Shaping an antibody Fv against a glutaredoxin-like domain

The starting design was an antibody Fv with these chains: VH: QVQLVQSGAEVKKPGSSVKVSCKASGGIFKLSIISWVRQAPGQGLEWMGWIIVIRGIANYAQKFQGRVIITADESSNTAYMELNSLKSEDTAVYYCAKSPPPFIDPDGRIANLRFSIWGQGTMVTVSS VL: DIVLTQTPLSLPVSLGDQASISCRSSQSLLDSRGDSALHWYLQKPGQSPKLLIYKGSKRKSGVPDRFSGSGSGTDFTLKISRVEAEDLGVYFCSQGLDIDNITFGAGTKLELK

Its target was a glutaredoxin-like domain from Actinopolyspora: MSETATHEVTLLVRRDCPACDTAAAEIDGVCSEMGVSWSTSDVDADAELRAEYGDRVPVILVDGVEHGFWKVEPQRLRAALAR

Folding the sequences together gives this model.
């Protein structure tokens, strides 16, 4: 079995966001493959998140740090989660 | 609205330790970076370190490396700063501050961090 | 270390004056996205610092539009178009580019003549 460090992925989303739905499906695929837990958070539920990221949802956070936005890049995400 | 509420003032003897708490209300605590910044009487601001709450990953200013421990408890929405081996020069107001998630630059480094919300401060007095 | 030099260290004003505070960085604060990692805080007497301006020029929600930030790279300015009593206190700039050694300017005290 391959052992990787534990990571957490958070997808920042907004209501009624088709791009967020696409990103969630891609995140679920990569995270399921690698055994990494992930969740969503509503960017509008936190005024600081809205100020920093409201223009750029969906946002991919890995371990609480912005990894990418708008579109998931599966190879790049796999590489980050393999560390 | 997001608020950070810190534990009360402390009077300590040299050589002892202090642990200051910082409880967050509102917002999404686990997606925060919590920093600790101190201010000696009549002086400017001095950054001590930060913690990425969701992973419990802390980073410390070189000056405090080995004396400071920064932790976070997601279940209570509380961050802590413990400063050991206290000296009279450690007499200061200690602030916690919250930052939103920073981005990763192309070199893989965290960049561009700001302190958007501050606690009320905790006075720590170190005297014999 | 990134050194931030604020001038002046003391700025006496009358209410209604314009005020201008400078922060100069020992190296560029431009991040890889073209934003400045330079932020301005106000500490009123007996209070904690509060964020006013971030990324060189963006006002935090609730900050009056009489506050403006400008500059890029190494030279930054905070301006107050008409000083009010609630604006008195110490202004600090901070750099958030080197997150392993975050630093602050020494502060500028805005005070009544």
């Amino acid at each position: 079995m391959s052992e990787t460090a534990t990571h957490e992925v958070t997808l920042l989303v907004r209501r009624d966001c088709p791009a967020c739905d696409t990103a969630a499906a891609e995140i679920d695929g990569v995270c399921s493959e690698m055994g990494v837990s992930w969740s969503t958070s509503d960017v509008d539920a936190d005024a600081e998140l809205r100020a920093e990221y409201g223009d750029r949802v969906p946002v991919i956070l890995v371990d609480g740090v912005e990894h990418g936005f708008w579109k998931v890049e599966p190879q790049r995400l796999r590489a980050a989660l393999a560390r | 609205q997001v608020q950070l509420v810190q534990s009360g003032a402390e009077v300590k003897k040299p050589g002892s330790s202090v642990k200051v708490s910082c409880k967050a209300s509102g917002g999404i605590f686990k997606l925060s970076i919590i920093s600790w910044v101190r201010q000696a009487p009549g002086q400017g601001l001095e950054w001590m370190g930060w913690i990425i709450v969701i992973r419990g990953i802390a980073n410390y200013a070189q000056k405090f490396q080995g004396r400071v421990i920064i932790t976070a408890d997601e279940s209570s929405n509380t961050a802590y700063m413990e400063l050991n081996s206290l000296k009279s020069e450690d007499t200061a107001v200690y602030y916690c501050a919250k930052s939103p998630p920073p981005f990763i630059d192309p070199d893989g480094r965290i960049a561009n961090l700001r302190f958007s919300i501050w606690g009320q401060g905790t006075m720590v007095t170190v005297s014999s | 270390d990134i050194v931030l030099t604020q001038t002046p260290l003391s700025l006496p004003v009358s209410l209604g004056d314009q005020a201008s505070i400078s922060c100069r960085s020992s190296q560029s604060l431009l991040d890889s996205r073209g934003d400045s990692a330079l932020h301005w805080y106000l500490q009123k007497p007996g209070q904690s610092p509060k964020l006013l301006i971030y990324k060189g020029s963006k006002r935090k929600s609730g900050v009056p539009d009489r506050f403006s930030g400008s500059g890029s790279g190494t030279d930054f300015t905070l301006k107050i178009s008409r000083v009010e009593a609630e604006d008195l206190g110490v202004y600090f700039c901070s750099q958030g580019l080197d997150i392993d050694n975050i630093t602050f300017g020494a502060g500028t005290k805005l005070e009544l003549k």

All structures and shifts in binding described here were computed, and none was checked by experiment. Binder residues carry HC (heavy chain) or LC (light chain), and unprefixed residues belong to the target. Numbering runs sequentially along each chain.

The starting design sat on a largely acidic surface. In CDR-H3, HC Pro101 lay against Leu49, Tyr53 and Leu61, while HC Pro102 and HC Ile104 formed backbone hydrogen bonds with the strand at Glu66. HC Lys98, HC Arg114 and LC Lys55 made salt bridges along the stretch bearing Asp46, Glu48 and Glu52. CDR-H1 reached Thr10 and Asp46, and CDR-H2 covered Glu8 and Asp63. Each mutant was built from and compared with the best design so far, called the template.

1. The first mutant was HC p.Ile28Val + p.Ile54Phe + p.Arg55Lys + p.Ile104Val. HC Ile28 had touched Asp46, HC Ile54 and HC Arg55 had shared Asp63, and HC Ile104 had met Val65 and Glu66. It was a poorer predicted binder. HC Phe54 added Gly64 and HC Lys55 preserved the arginine's contacts, but HC Val28 lost its packing on Asp46 and HC Val104 its backbone bond to Glu66. Those losses may have outweighed the gain.

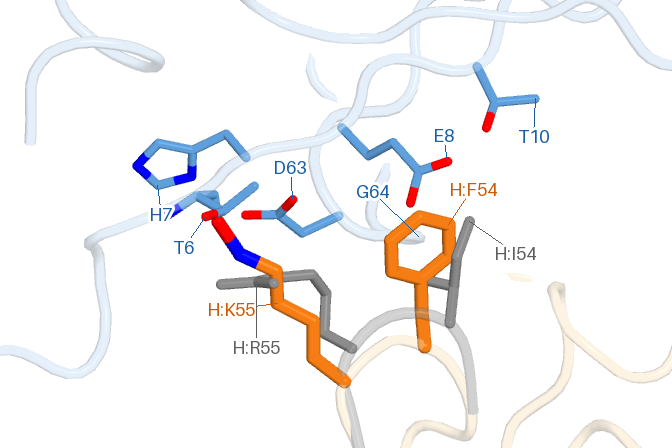
HC p.Ile54Phe + p.Arg55Lys near Glu8, Asp63 and Gly64, with old side chains gray, new ones orange and target residues blue. Here and below, any dashes link polar atoms that lie close in one sampled model; the discussion ignores those that don't recur across predictions.

2. HC p.Lys98Asn + p.Pro102Leu + p.Phe103Arg + LC p.Arg33Tyr replaced a lysine bridging to Asp46 and Glu48, along with three neighbors of Glu66. The set was predicted to weaken binding. HC Asn98 and LC Tyr33 found no lasting partners, and HC Leu102 lost the proline's backbone bonds. HC Arg103 paired with Glu66 but lay near the positive Arg56, probably a poor exchange for the lost contacts.

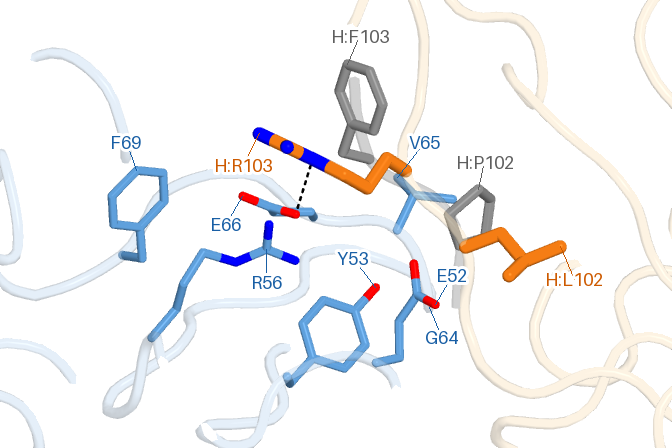
HC p.Pro102Leu + p.Phe103Arg beside Tyr53, Arg56 and Glu66.

3. HC p.Leu31Ile altered a CDR-H1 residue that had rested on Thr10. The change was predicted to be harmless, with no clear benefit, and was not kept. Isoleucine also reached Leu49 and Leu61, so broader contact alone did not ensure improvement.

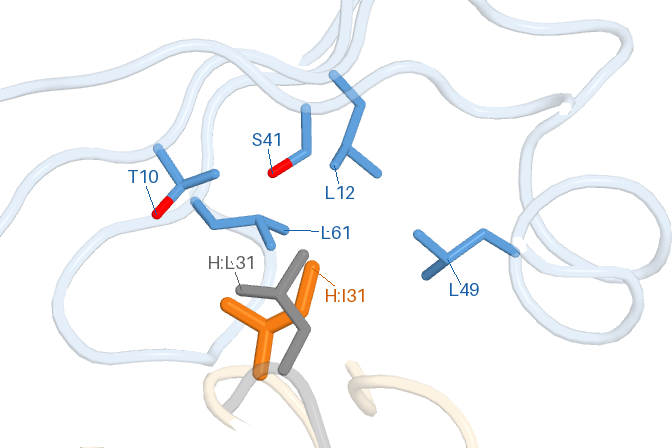
HC p.Leu31Ile among Thr10, Leu49 and Leu61.

4. In HC p.Gly27Ser + p.Phe103Leu + p.Ile117Lys, the glycine had grazed Ala45 and Asp46, the phenylalanine had leaned on Glu66, and the isoleucine on Glu48. This mutant was expected to be a much weaker binder. HC Leu103 scarcely reached Glu66, HC Lys117 had no stable contact, and HC Ile28 lost its bond to Asp46. Glutamate has a nonpolar stem, and covering it may have mattered more than offering a positive charge nearby.

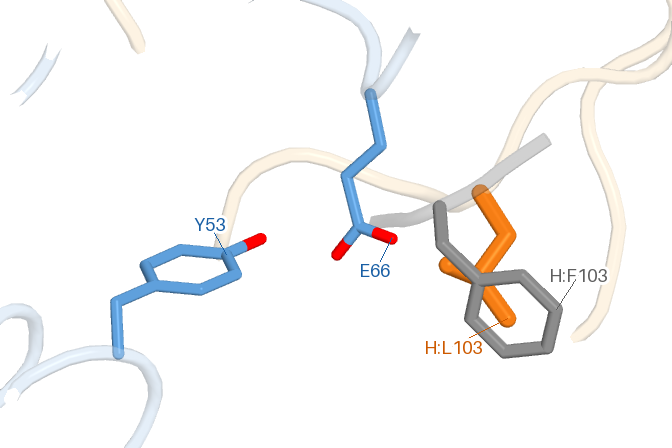
HC p.Phe103Leu with Tyr53 and Glu66.

5. Next came HC p.Ile52Leu + p.Asp107Ser + LC p.Asp35Asn + p.Tyr54Trp. HC Ile52 had brushed Asp63 and Val65, the framework residue LC Tyr54 had brushed Ala51, and neither aspartate had held a contact. The mutant was a better predicted binder and became the template. HC Leu52 now rested on Val65 and LC Trp54 on Ala51. Closer nonpolar packing and less negative charge facing an acidic target could both have helped, but their shares were not separable. A salt bridge from HC Lys30 to Glu8 also appeared, as it had in the three poorer mutants.

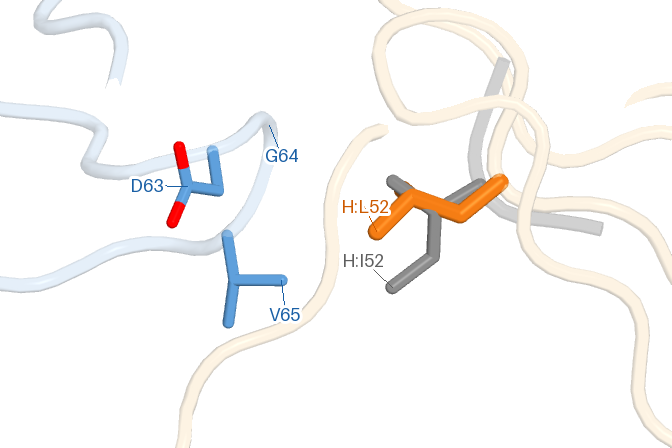
HC p.Ile52Leu beside Asp63, Gly64 and Val65.

6. HC p.Gly27Pro + p.Leu31Asp + p.Pro102His + LC p.Arg33Phe changed a glycine near Asp46, a leucine on Thr10 and Leu61, and two partners of Glu66. It was far inferior by the score. The Fv could not be placed reliably, so no new contacts could be read. A carboxylate at a nonpolar patch and the removal of Glu66 partners were plausible causes.

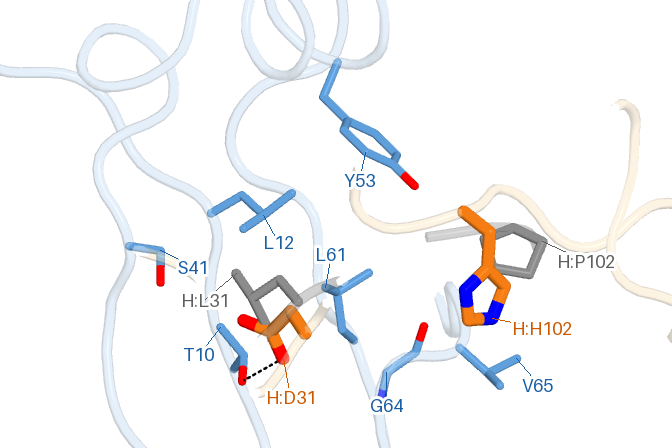
HC p.Leu31Asp + p.Pro102His with Thr10, Tyr53, Leu61 and Val65.

7. HC p.Ile54Ala shortened a CDR-H2 side chain that had lain against Glu8 and Asp63. This was predicted to strengthen binding and was carried forward. Alanine retained only Asp63, but its neighbor rearranged. HC Arg55 gave up its Thr6 hydrogen bond and Asp63 salt bridge, bonded to the backbones of Val62 and Asp63, and settled against Val65. The smaller residue probably gave the arginine room for a better fit.

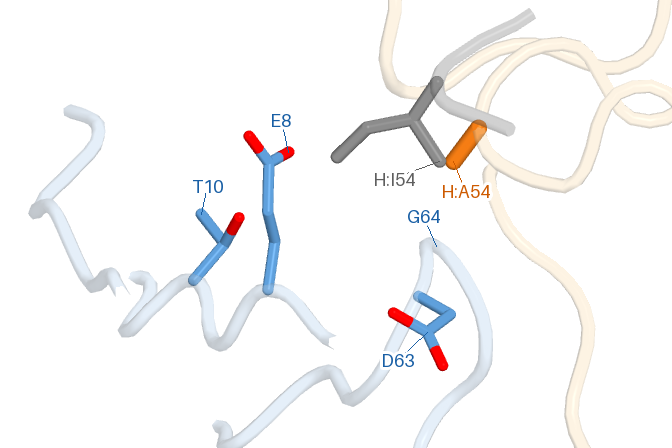
HC p.Ile54Ala near Glu8 and Asp63.

8. Before HC p.Gly27Leu + p.Lys30Arg + p.Leu52Val, the glycine had skimmed Asp46, the lysine had paired with Glu8, and the leucine had covered Val65. The result was a much poorer predicted binder. HC Arg30 kept the salt bridge, but HC Val52 hardly reached Val65, and HC Arg55 traded its new contacts for the old Asp63 bridge. Loosening around Val65 was a likely cause, though the other changes could have contributed.

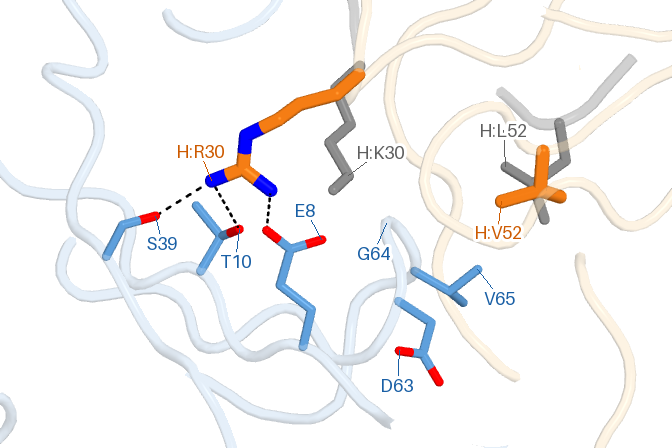
HC p.Lys30Arg + p.Leu52Val with Glu8, Asp63 and Val65.

9. HC p.Pro102Asn replaced a proline that had touched Val65 and bonded to the backbone of Glu66. The change was predicted to be harmful. Asparagine made only glancing contacts with Glu52, Tyr53 and Glu66. Proline's ring restricts the backbone and may have held CDR-H3 in a shape suited to the strand.

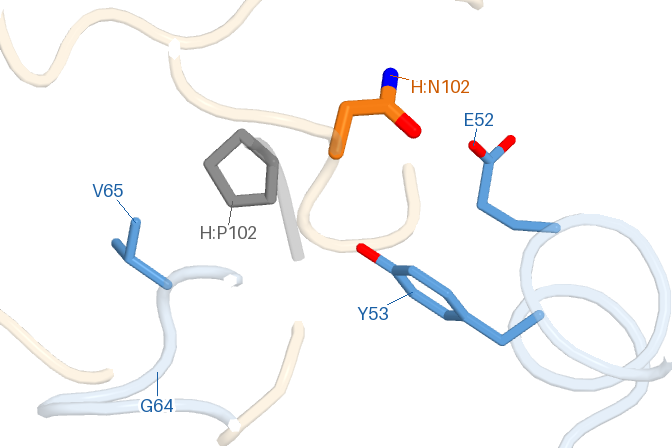
HC p.Pro102Asn near Glu52, Tyr53 and Val65.

10. HC p.Gly27His + p.Ile28Thr + p.Leu31Ile fell within CDR-H1. The first two residues had only grazed the area around Asp46, while the leucine had rested on Thr10 and Leu61. Expected to be a stronger binder, this mutant became the template. HC Thr28 hydrogen-bonded to Asp46 and touched Leu49, HC Ile31 met Leu49, Leu61 and Gly64, and HC His27 had no lasting contact. Threonine's hydroxyl and methyl groups plausibly suited this border between acidic and nonpolar surface. The isoleucine had been neutral alone on an earlier template, but the threonine was never tried separately.

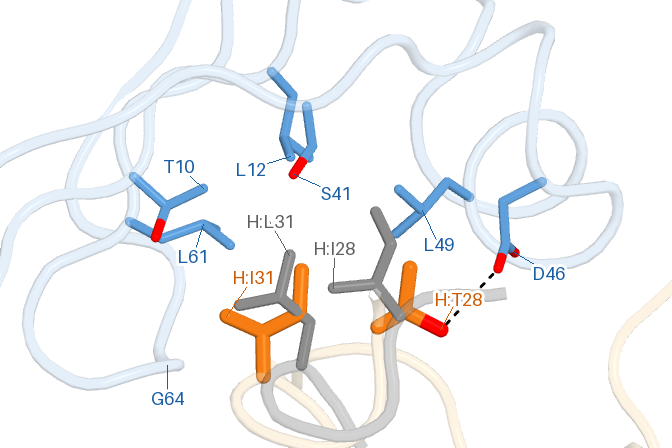
HC p.Ile28Thr + p.Leu31Ile beside Asp46, Leu49 and Leu61.

11. HC p.Pro102Ala removed the ring from the residue bonded to the backbone of Glu66. The mutant was inferior by the score. Alanine kept that bond, so the contacts did not explain the loss. Together with the asparagine result, this suggested that proline's rigidity was itself useful.

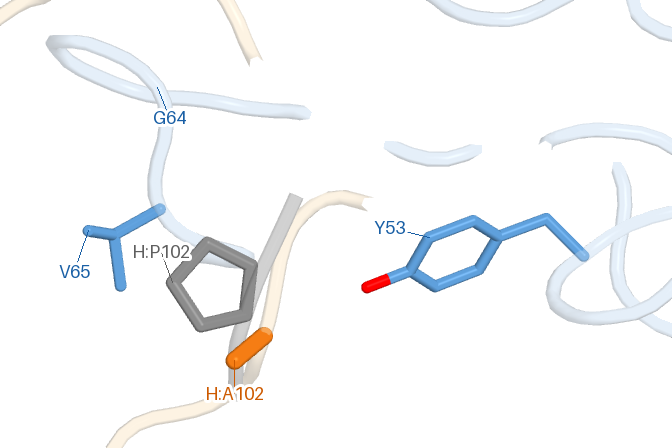
HC p.Pro102Ala with Tyr53, Gly64 and Val65.

12. HC p.Ser116Asn + LC p.Arg33Pro + p.Lys55Tyr replaced a serine hydrogen-bonded to Glu48 and the basic residues paired with Glu66 and Glu52. Together they were predicted to weaken binding greatly. HC Asn116 touched Glu48 without bonding, LC Pro33 had no stable partner, and LC Tyr55 offered Glu52 a hydrogen bond in place of a salt bridge. Lost charge pairing probably accounted for part of the drop.

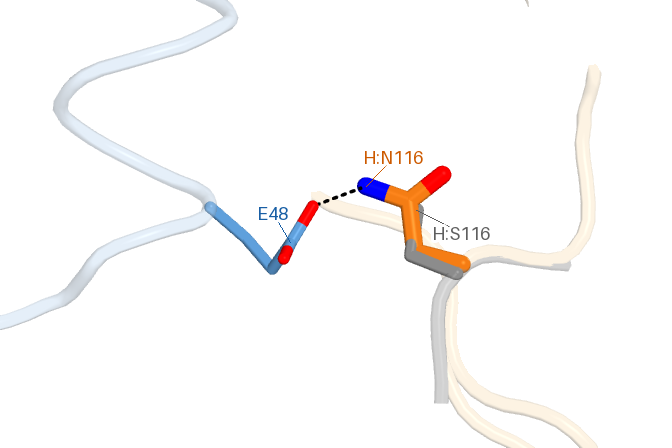
HC p.Ser116Asn next to Glu48.

13. HC p.Ser116Arg changed that same partner of Glu48 on its own. A weaker binder was expected from it. Arginine lay against Glu48 with neither a hydrogen bond nor a salt bridge. LC Trp54 gained contact with Glu52, but LC Lys55 lost its bridge there. The site seemed to prefer a small, well-placed hydroxyl to a long cation.

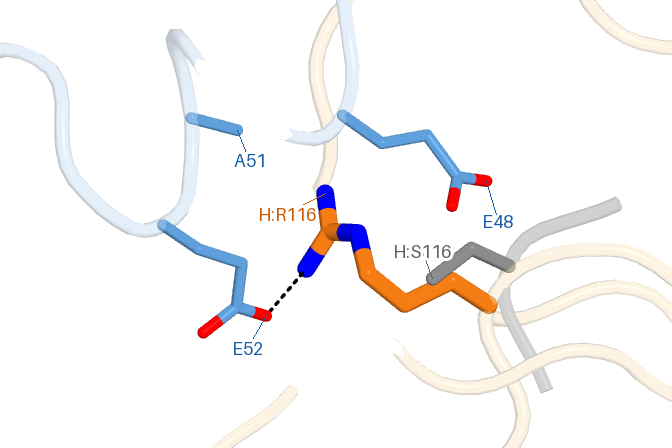
HC p.Ser116Arg with Glu48, Ala51 and Glu52.

14. In HC p.Ile31Phe + p.Pro101Trp + LC p.Lys60Asn, both old HC residues had packed against Leu49 and Leu61, while the lysine had just reached Glu48. The combination was predicted to be very harmful. No dependable model of the complex emerged. Two large aromatic groups may have overfilled the same nonpolar patch.

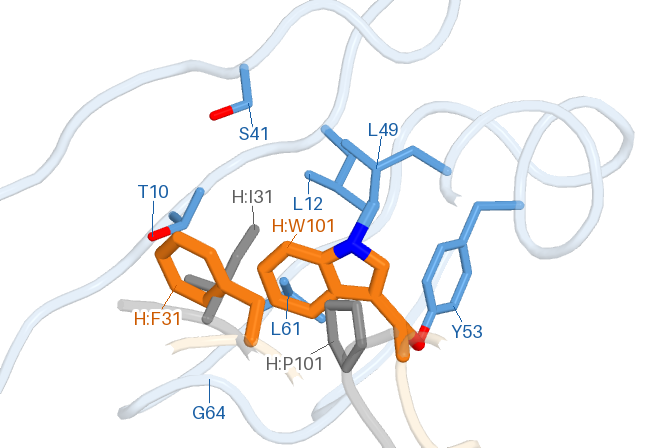
HC p.Ile31Phe + p.Pro101Trp among Leu49, Tyr53 and Leu61.

15. HC p.Ala54Ser + p.Arg55Thr + p.Pro101Thr + p.Ser116Gly altered the CDR-H2 pair at Asp63, the proline on Leu49, Tyr53 and Leu61, and the serine at Glu48. It was a far poorer predicted binder. HC Thr101 shifted its packing to Gly64 and Val65, HC Thr55 and HC Gly116 retained only faint contact, and CDR-H3 lost its hold on Glu66. New hydrogen bonds from HC Ser54 and HC Thr101, and salt bridges from HC Lys98 and LC Lys60, apparently could not compensate.

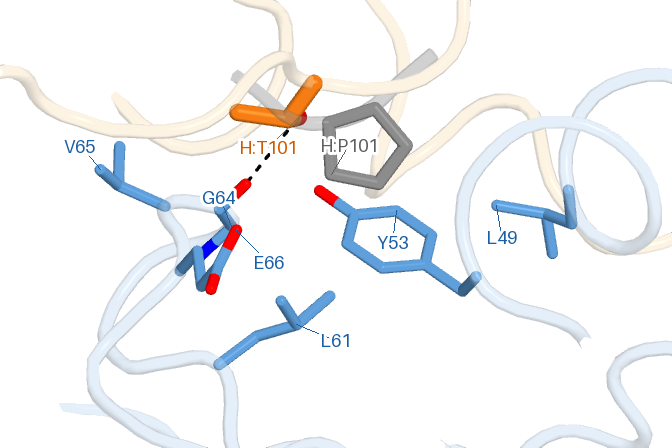
HC p.Pro101Thr with Leu49, Tyr53, Leu61, Gly64 and Val65.

16. HC p.Ile31Ala + p.Leu52Tyr + p.Lys98Ile + p.Pro101Asn replaced both residues covering Leu49 and Leu61, the leucine on Val65, and a lysine that by then only brushed Asp46. By the score it was greatly inferior. Its placement on the target was too uncertain to assign contacts. A small alanine and a polar asparagine may have left the nonpolar patch poorly covered.

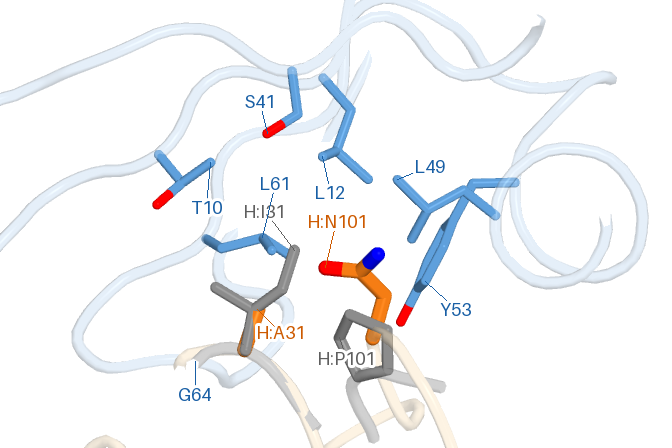
HC p.Ile31Ala + p.Pro101Asn, overlaid on the template's pose, near Leu49, Tyr53 and Leu61.

17. LC p.Lys60Asn changed a CDR-L2 lysine at the fringe of Glu48. Predicted binding was about the same, and the template stayed. Asparagine made no persistent contact, but there had been little to lose. This pointed to the HC changes as the likely source of the harm in mutant 14.

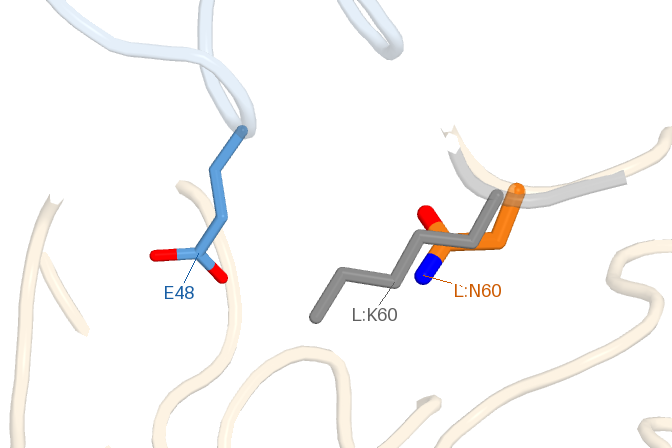
LC p.Lys60Asn near Glu48.

The best design overall was mutant 10, a far better predicted binder than the start. It accumulated HC p.Gly27His + p.Ile28Thr + p.Leu31Ile + p.Ile52Leu + p.Ile54Ala + p.Asp107Ser + LC p.Asp35Asn + p.Tyr54Trp, and its interface was modelled with confidence.

Its sequences were: VH: QVQLVQSGAEVKKPGSSVKVSCKASGHTFKISIISWVRQAPGQGLEWMGWILVARGIANYAQKFQGRVIITADESSNTAYMELNSLKSEDTAVYYCAKSPPPFIDPSGRIANLRFSIWGQGTMVTVSS VL: DIVLTQTPLSLPVSLGDQASISCRSSQSLLDSRGNSALHWYLQKPGQSPKLLIWKGSKRKSGVPDRFSGSGSGTDFTLKISRVEAEDLGVYFCSQGLDIDNITFGAGTKLELK

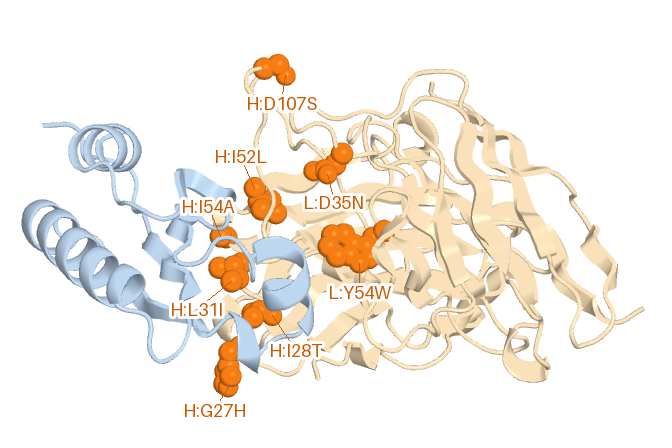
The whole final complex, with the target pale blue, the binder pale orange and side chains that differ from the start as orange spheres.

The predictions favored moderately sized nonpolar side chains at the center of the site: HC Pro101 and HC Ile31 over Leu49 and Leu61, and HC Leu52 and HC Ile104 on Val65. Along the strand at Glu66, they favored a rigid HC Pro102 with HC Phe103 beside it. A small HC Ala54 appeared to let HC Arg55 reach the target's backbone. HC Thr28 at Asp46 and LC Trp54 on Ala51 belonged to favored sets, although neither was isolated.

At the acidic rim, the favored design kept the hydroxyl of HC Ser116 on Glu48 and placed positive charges precisely: HC Lys30 at Glu8, HC Arg114 at Glu48 and Glu52, LC Lys55 at Glu52, and LC Arg33 at Glu66. Single changes argued against replacing HC Pro102 or putting arginine in place of HC Ser116. With less certainty, combined changes argued against bulky or polar residues over the leucine patch, shorter side chains at Val65, and removal of the LC salt bridges.